The surface this antibody Fv covers is a small hydrophobic patch ringed by charged side chains, built mostly from helices, their neighboring loops and the end of the chain. It belongs to a HicA family addiction module toxin from Actinomycetota. Every structure and effect described here is computed rather than measured.

Target: MSPSHIPIASGPQVVTALKRVGFEHVRTKGDHAKLRRGERTVIVPLHKELKRGTTSSILKQAGLSADELRDLL

Starting Fv: VH: EVQLVQSGAEVKKPGASVKVSCKASGYDISTHFLHWVRQAPGQGLEWIGYIFLKMDVATYRRKFQGRVTMTADTSTSTVYMELSSLRSEDTAVYYCARRDSGGGRRGFHYWGQGTLVTVSS VL: DVQVTQSPSSLSASVGDRVTITCRSSQSALDYDGKNSLSWYLHKPGKAPQLLIYEASNRASGVPDRFSGSGSGTDFTLTISSLQPEDFATYYCQQVRGVLATFGQGTKVEIK

Co-folded model of the target and the binder:
């Protein structure tokens, strides 16, 4: 079994995935979307392709694993 | 070692409800999506929806919206699917299913044995 | 909504025959990473479905190499290179978009 790896996706794709688990889009400021679910706030840059470090930070903010995000994309 | 074991067959009258259980072992049910699929006699496989306990989310195919509810009891590692306002066309074998972790994506690798629900007057 | 259509709906074949089943989707199965979220299953009455192929062309563990999958985008094919007695069953393709799954209507492979 290969170790989990961070999926490569666009900012809008990640926003869609987060909405599927109950995050609400609060607002977009510039090219960054702010989403919220309970006490969690996630900032998603709306780039065509997110760097792996950016996606990793989003996962931490959202409380999701890489595998869970992969299933949502 | 992942296993999904479902409750036994049910016979129901139109208008009633049925609650099918799926007991999981070999993994933590709060960390994976669990899907439900059915097959009516002479018909193909039909996806019903999923539950994801970590985020307290369930999503249902539009045709089932309003009639299906998925819940879980983490203390018994059991997921439930309840279908209400039963009609004869709801007669089917109902399966719970889960994707493989870290192995390929998008395929349901683990399946329960199926639960026959018969709706007859 | 995604519509997934298989062809043919049924076929008759003999042991040893090459069998080809097609799957067409109303929306591309290409995913965010360039892989196709398209799977194939075998289903026999009284048994749970069995995953055969995932990501269009990868065999699931324990699946014989006579089963192969191909295709990309909206058109996919399952091939059984030499049909065996245990292969008479109904076959389903499945497209997934995120967590939303759609099955084709199925292809019944019967003994001639």
């Amino acid at each position: 079994m290969s170790p989990s790896h961070i999926p490569i996706a666009s900012g809008p794709q990640v926003v869609t995935a987060l909405k599927r688990v109950g995050f609400e889009h609060v607002r977009t400021k510039g090219d960054h979307a702010k989403l919220r679910r309970g006490e969690r706030t996630v900032i998603v840059p709306l780039h065509k392709e997110l760097k792996r470090g950016t996606t990793s930070s989003i996962l931490k903010q959202a409380g999701l694993s890489a595998d869970e995000l992969r299933d949502l994309l | 070692e992942v296993q999904l074991v479902q409750s036994g067959a049910e016979v129901k009258k139109p208008g009633a409800s049925v609650k099918v259980s799926c007991k999981a072992s070999g993994y933590d049910i709060s960390t994976h999506f669990l899907h439900w699929v059915r097959q009516a006699p002479g018909q193909g496989l039909e996806w019903i929806g999923y539950i994801f306990l970590k985020m307290d989310v369930a999503t249902y195919r539009r045709k089932f919206q309003g009639r299906v509810t998925m819940t879980a009891d983490t203390s018994t590692s059991t997921v439930y699917m309840e279908l209400s306002s039963l009609r004869s066309e709801d007669t089917a074998v109902y399966y719970c299913a889960r994707r493989d972790s870290g192995g390929g994506r998008r395929g349901f690798h683990y399946w329960g044995q199926g639960t026959l629900v018969t709706v007859s007057s | 909504d995604v519509q997934v259509t298989q062809s043919p709906s049924s076929l008759s074949a003999s042991v040893g025959d090459r069998v080809t089943i097609t799957c067409r989707s109303s929306q591309s199965a290409l995913d965010y990473d360039g892989k196709n979220s398209l799977s194939w299953y075998l289903h026999k009455p009284g048994k749970a479905p069995q995953l055969l192929i995932y990501e269009a062309s990868n065999r699931a563990s324990g699946v014989p190499d006579r089963f192969s999958g191909s295709g990309s985008g909206t058109d996919f094919t399952l091939t059984i290179s030499s049909l065996q007695p245990e292969d008479f069953a109904t076959y389903y393709c499945q497209q997934v978009r995120g967590v939303l799954a759609t099955f084709g209507q199925g292809t019944k492979v019967e003994i001639k």

Numbering runs sequentially along each chain. Antibody residues are marked heavy or light, and all others are the target's.

At the start, heavy Phe52, Met55 and Val57 gather around target Val21, while heavy Phe33 rests on Asp71 and Leu72. Heavy Lys54 and Arg99 form salt bridges with target Glu68 and Asp71, respectively. Each mutant is built on the best design so far, called the reference, and compared with it.

Once heavy Lys54→Leu and Asp56→Asn are introduced, the Fv becomes a much weaker predicted binder. The lysine pairs with Glu68 and hydrogen-bonds to the Gly63 backbone, neither of which a leucine side chain can do, while the aspartate only grazes Arg37. Losing the lysine is the likelier cause, though the mutant cannot be placed reliably.

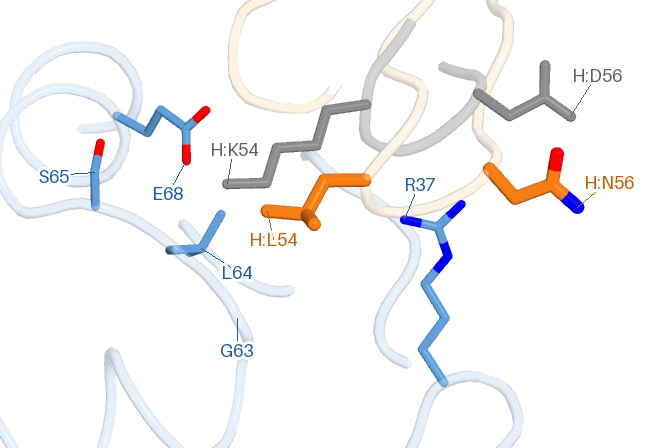
Heavy Lys54→Leu and Asp56→Asn near target Arg37, Gly63 and Glu68, with old side chains gray, new ones orange and target residues blue. Throughout, dashed lines are the polar contacts of just the one model drawn; a bond that most other predictions lack is treated as absent in the text.

Heavy Met55→Glu with Arg106→His is predicted to be highly unfavorable for binding. The methionine lies against Val21, Arg37 and Leu64, and the Fv's arginine hydrogen-bonds to the Arg70 backbone. No trustworthy pose emerges, but burying a carboxylate in the methionine's greasy spot is probably costly.

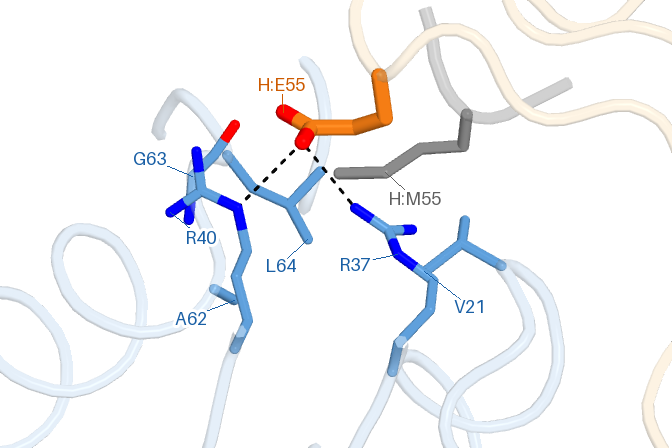
Heavy Met55→Glu beside target Val21, Arg37 and Leu64.

The mutant carrying heavy Arg105→Tyr and light Tyr32→Val is expected to associate far less readily than the reference. It removes a positive charge close to Arg70, but also a ring that spreads across Pro7, Ile8, Ala9, Arg70 and Leu73. Valine may be too short to substitute, although its position is uncertain.

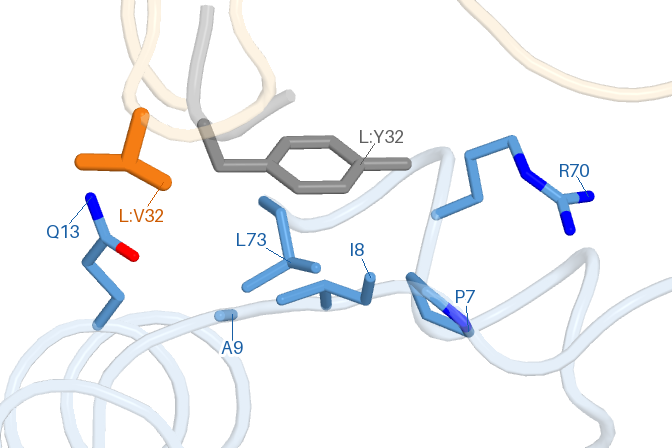
Light Tyr32→Val, laid onto the reference pose, near target Pro7, Ile8, Ala9 and Leu73.

Under heavy Arg105→Glu with light Asp31→Ile and Tyr32→Leu, the modelled interface becomes neither stronger nor weaker. The glutamate and isoleucine make no lasting contact. The leucine keeps Ile8 and Ala9 and trades the ring's other partners for Ser10 and Gln13, suggesting that an aromatic is not essential here. The reference stays.

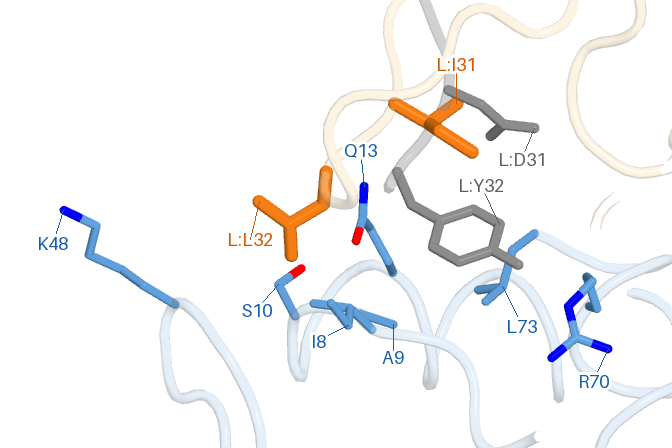
Light Tyr32→Leu and Asp31→Ile near target Ile8, Ala9, Ser10 and Gln13.

Once heavy Ser30→Thr and light Leu100→Asp are introduced, the Fv becomes a much tighter predicted binder. Neither position touches the target consistently, before or after, so the contacts do not explain the gain. Both mutations enter the reference.

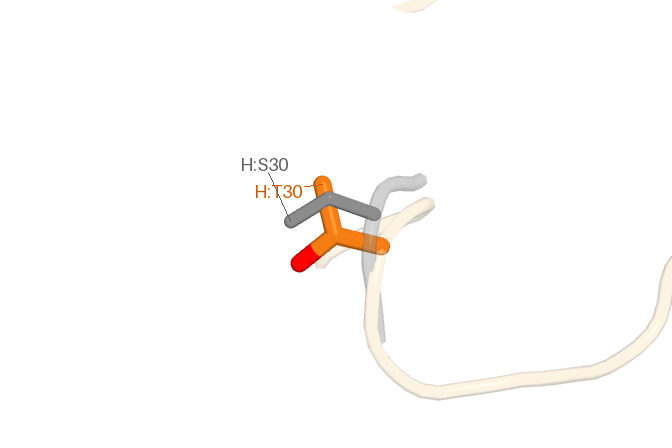
Heavy Ser30→Thr, with no target residue close enough to draw.

Combining heavy Phe52→Tyr, Gly103→Tyr and Arg106→Met is highly unfavorable for computed binding. Heavy Tyr52 gains a hydrogen bond to Glu68 but lets go of Leu64, and heavy Tyr103 reaches His5 and Arg70. The methionine cannot keep the arginine's bond to the Arg70 backbone, and heavy Arg99 loses its bond to the Asp71 backbone. The new contacts apparently fail to repay these losses.

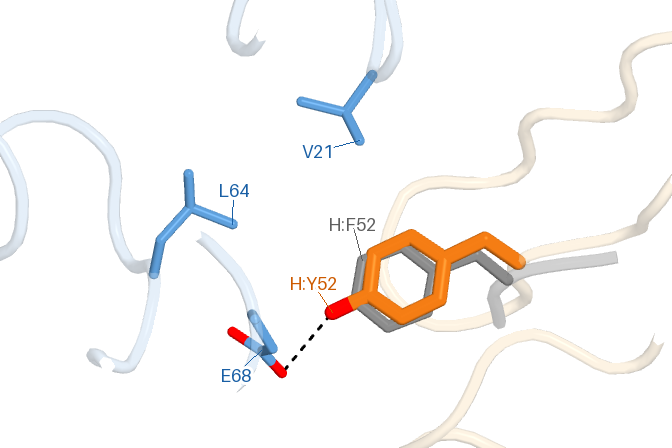
Heavy Phe52→Tyr beside target Val21, Leu64 and Glu68.

With light Val96→Phe and Val99→Ile, the Fv is expected to associate about as readily as the reference. The first position stays off the target, and the second meets Leu72 with either branched side chain. Neither mutation is kept.

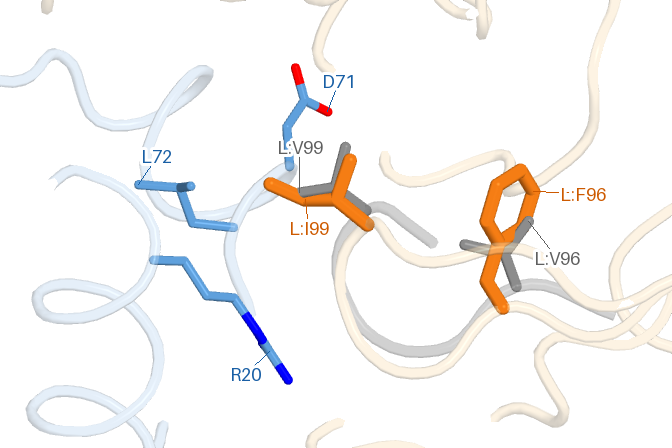
Light Val99→Ile and Val96→Phe near target Arg20, Asp71 and Leu72.

Under heavy Met55→Phe and light Arg97→Asp, the predicted interface becomes stronger. The phenylalanine preserves the methionine's contacts with Val21, Arg37 and Leu64. On the light chain, an arginine that brushes the like-charged Arg20 gives way to an aspartate that forms a salt bridge with it. That charge reversal is an appealing explanation, though the two mutations are not tested apart. Both join the reference.

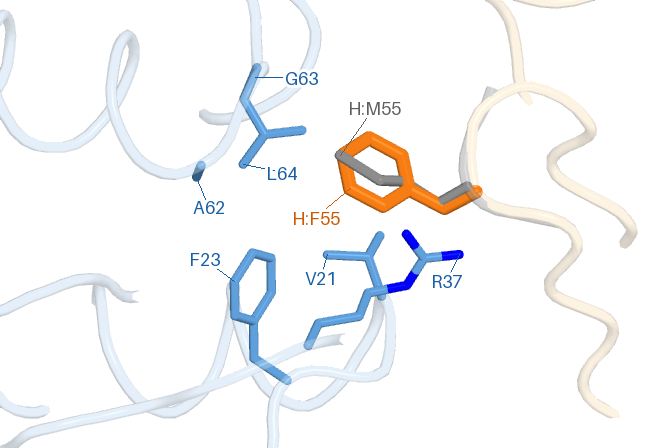
Heavy Met55→Phe among target Val21, Phe23, Arg37 and Leu64.

Once heavy Lys54→His, Phe55→Asp and Arg99→His are introduced, the Fv is predicted to become a far weaker binder. The old residues supply salt bridges to Glu68 and Asp71 and hydrophobic cover for Val21 and Leu64. Histidine is shorter and mostly uncharged, and aspartate is ill suited to a nonpolar surface. Any of the three could hurt, and there is no dependable pose to consult.

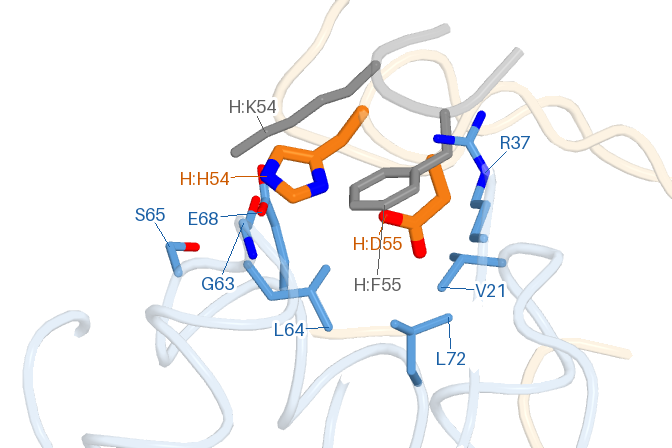
Heavy Phe55→Asp and Lys54→His, laid onto the reference pose, near target Val21, Arg37, Leu64 and Glu68.

Heavy Phe33→Ser together with light Tyr32→Lys and Asp97→Tyr is very unfavorable for modelled binding. The small serine no longer reaches Asp71 or Leu72. The lysine lies along Ile8, Ala9 and Ser10 but gives up Pro7 and Leu73, while the new tyrosine merely skims Arg20, where the salt bridge was. The damage is plausibly spread over all three sites.

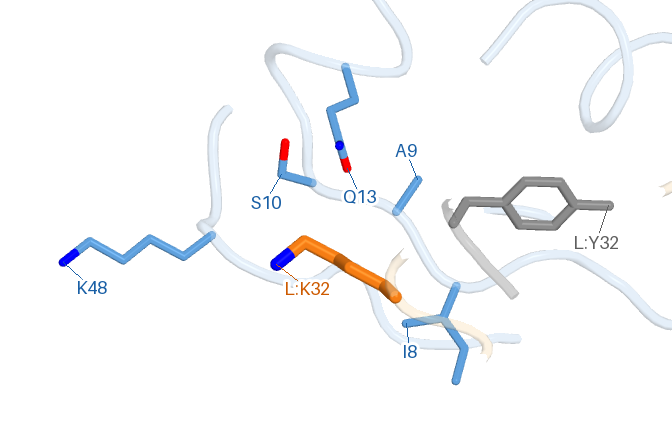
Light Tyr32→Lys, with the reference laid onto the mutant's pose, near target Ile8, Ala9 and Ser10.

The mutant with heavy Phe55→Trp, heavy Gly103→Lys and light Asp97→Tyr is expected to associate much less readily than the reference. Tryptophan keeps the phenylalanine's partners and adds Gly63, but heavy Lys54 loses its hydrogen bond to that glycine, perhaps through crowding. The new lysine only grazes Asp71. The Arg20 salt bridge disappears again, as does the bond from heavy Arg106 to the Arg70 backbone, so the larger ring cannot be singled out.

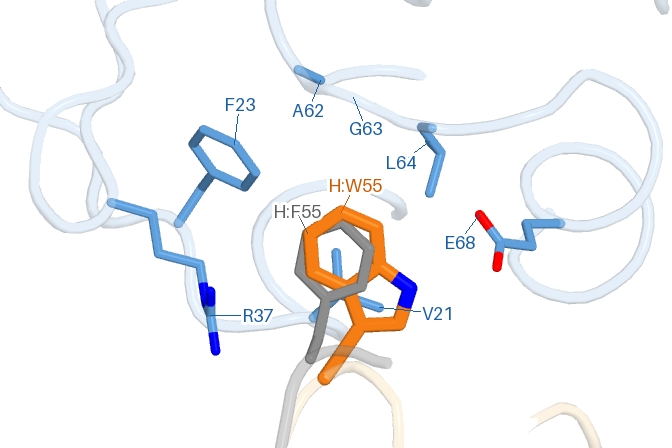
Heavy Phe55→Trp among target Val21, Arg37, Gly63 and Leu64.

Under heavy Phe33→Leu with light Asp31→Asn and Val99→Thr, the computed interface becomes weaker. The asparagine gains a hydrogen bond to Gln13 and the threonine one to Arg20. However, the leucine holds only Leu72 where the ring also covers Asp71, light Tyr32 slips off Pro7 and Leu73, and heavy Arg106 releases the Arg70 backbone. Those losses seem to outweigh the added polar contacts.

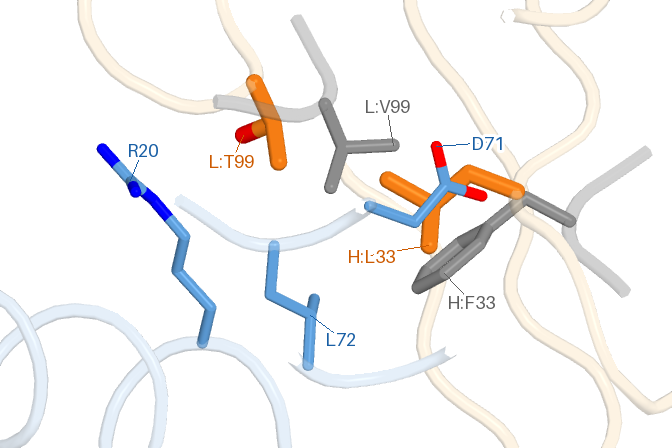
Light Val99→Thr and heavy Phe33→Leu near target Arg20, Asp71 and Leu72.

Once heavy Gly102→Arg, light Tyr32→Ile and light Val99→Leu are introduced, the Fv becomes a much weaker predicted binder. The arginine finds a salt bridge with Asp67, and the leucine touches Asp71 as well as Leu72. But the isoleucine retains only Leu73, abandoning Pro7, Ile8 and Ala9, and heavy Arg106 again loses its bond to Arg70. An extra salt bridge appears to be no substitute for these contacts.

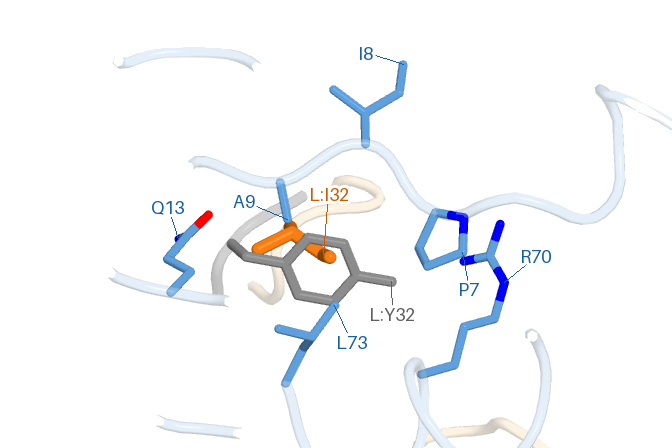
Light Tyr32→Ile near target Pro7, Ile8, Ala9 and Leu73.

Heavy Leu53→Val with light Asp33→Asn and Asp100→Leu is favorable for predicted binding. The first two positions have no consistent partner on the target, while the restored light Leu100 now leans on Arg20. Elsewhere, heavy Phe33 picks up Val21, heavy Phe52 meets Leu64 and heavy Tyr50 hydrogen-bonds to the Arg20 backbone, although the backbone of heavy Phe55 loses its bond to Arg37. A closer fit around Arg20 and Val21 may account for the gain, which also suggests that light Asp100 is dispensable. All three mutations pass into the reference.

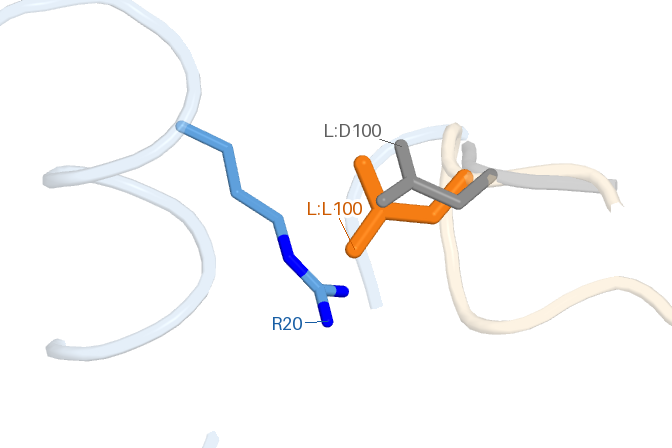
Light Asp100→Leu beside target Arg20.

With heavy Phe33→Tyr and Phe52→Met, the Fv is expected to associate far less readily than the reference. The tyrosine stays on Asp71 and Leu72 but loses Val21, and the methionine keeps Val21 and Glu68 but loses Leu64. Both swaps look conservative, yet this patch seems to prefer plain, rigid rings to an added hydroxyl or a flexible chain.

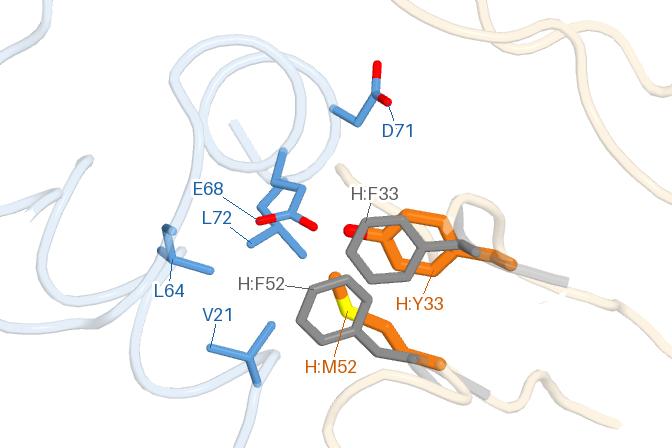
Heavy Phe33→Tyr and Phe52→Met near target Val21, Leu64, Glu68, Asp71 and Leu72.

The best design overall is therefore the standing reference, which carries heavy Ser30→Thr, Leu53→Val and Met55→Phe with light Asp33→Asn and Arg97→Asp, and has its original leucine back at light position 100. It is predicted to bind far better than the starting Fv, and its interface is modelled with confidence.

Final Fv: VH: EVQLVQSGAEVKKPGASVKVSCKASGYDITTHFLHWVRQAPGQGLEWIGYIFVKFDVATYRRKFQGRVTMTADTSTSTVYMELSSLRSEDTAVYYCARRDSGGGRRGFHYWGQGTLVTVSS VL: DVQVTQSPSSLSASVGDRVTITCRSSQSALDYNGKNSLSWYLHKPGKAPQLLIYEASNRASGVPDRFSGSGSGTDFTLTISSLQPEDFATYYCQQVDGVLATFGQGTKVEIK

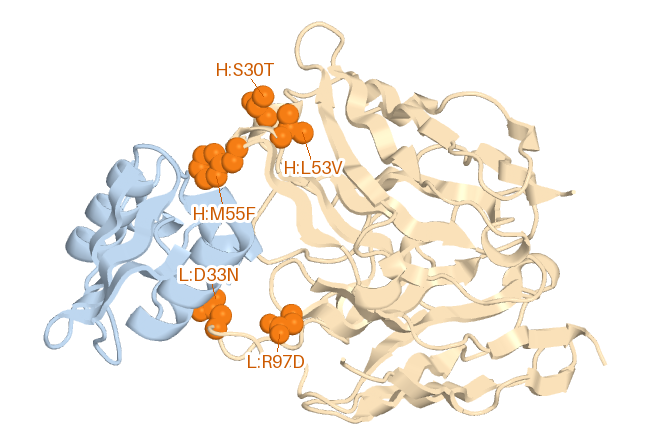
The whole final complex, with the target pale blue, the Fv pale orange and side chains that differ from the start as orange spheres.

Against this target, the predictions favor a hydrophobic center over Val21, Leu64 and Leu72. Phenylalanines at heavy positions 33, 52 and 55 supply it, with methionine also workable at 55, and heavy Val57 and light Val99 and Leu100 fill in the edges. Around that center they favor matched charges: heavy Lys54 for target Glu68, heavy Arg99 for target Asp71 and light Asp97 for target Arg20. Heavy Tyr50 and Arg106 add hydrogen bonds to the target's backbone. Light position 32 does best with an uncharged side chain that reaches Ile8, either tyrosine or, in one combination, leucine.

The changes to avoid are those seen in mutants with weaker predicted binding: an acid at heavy position 55, smaller or hydroxyl-bearing replacements for the central rings, and the loss of an established salt bridge or of heavy Arg106's hold on the backbone. Because these mutations come in groups, each warning is an inference, but new contacts at the rim repeatedly fail to make up for disturbing the existing ones.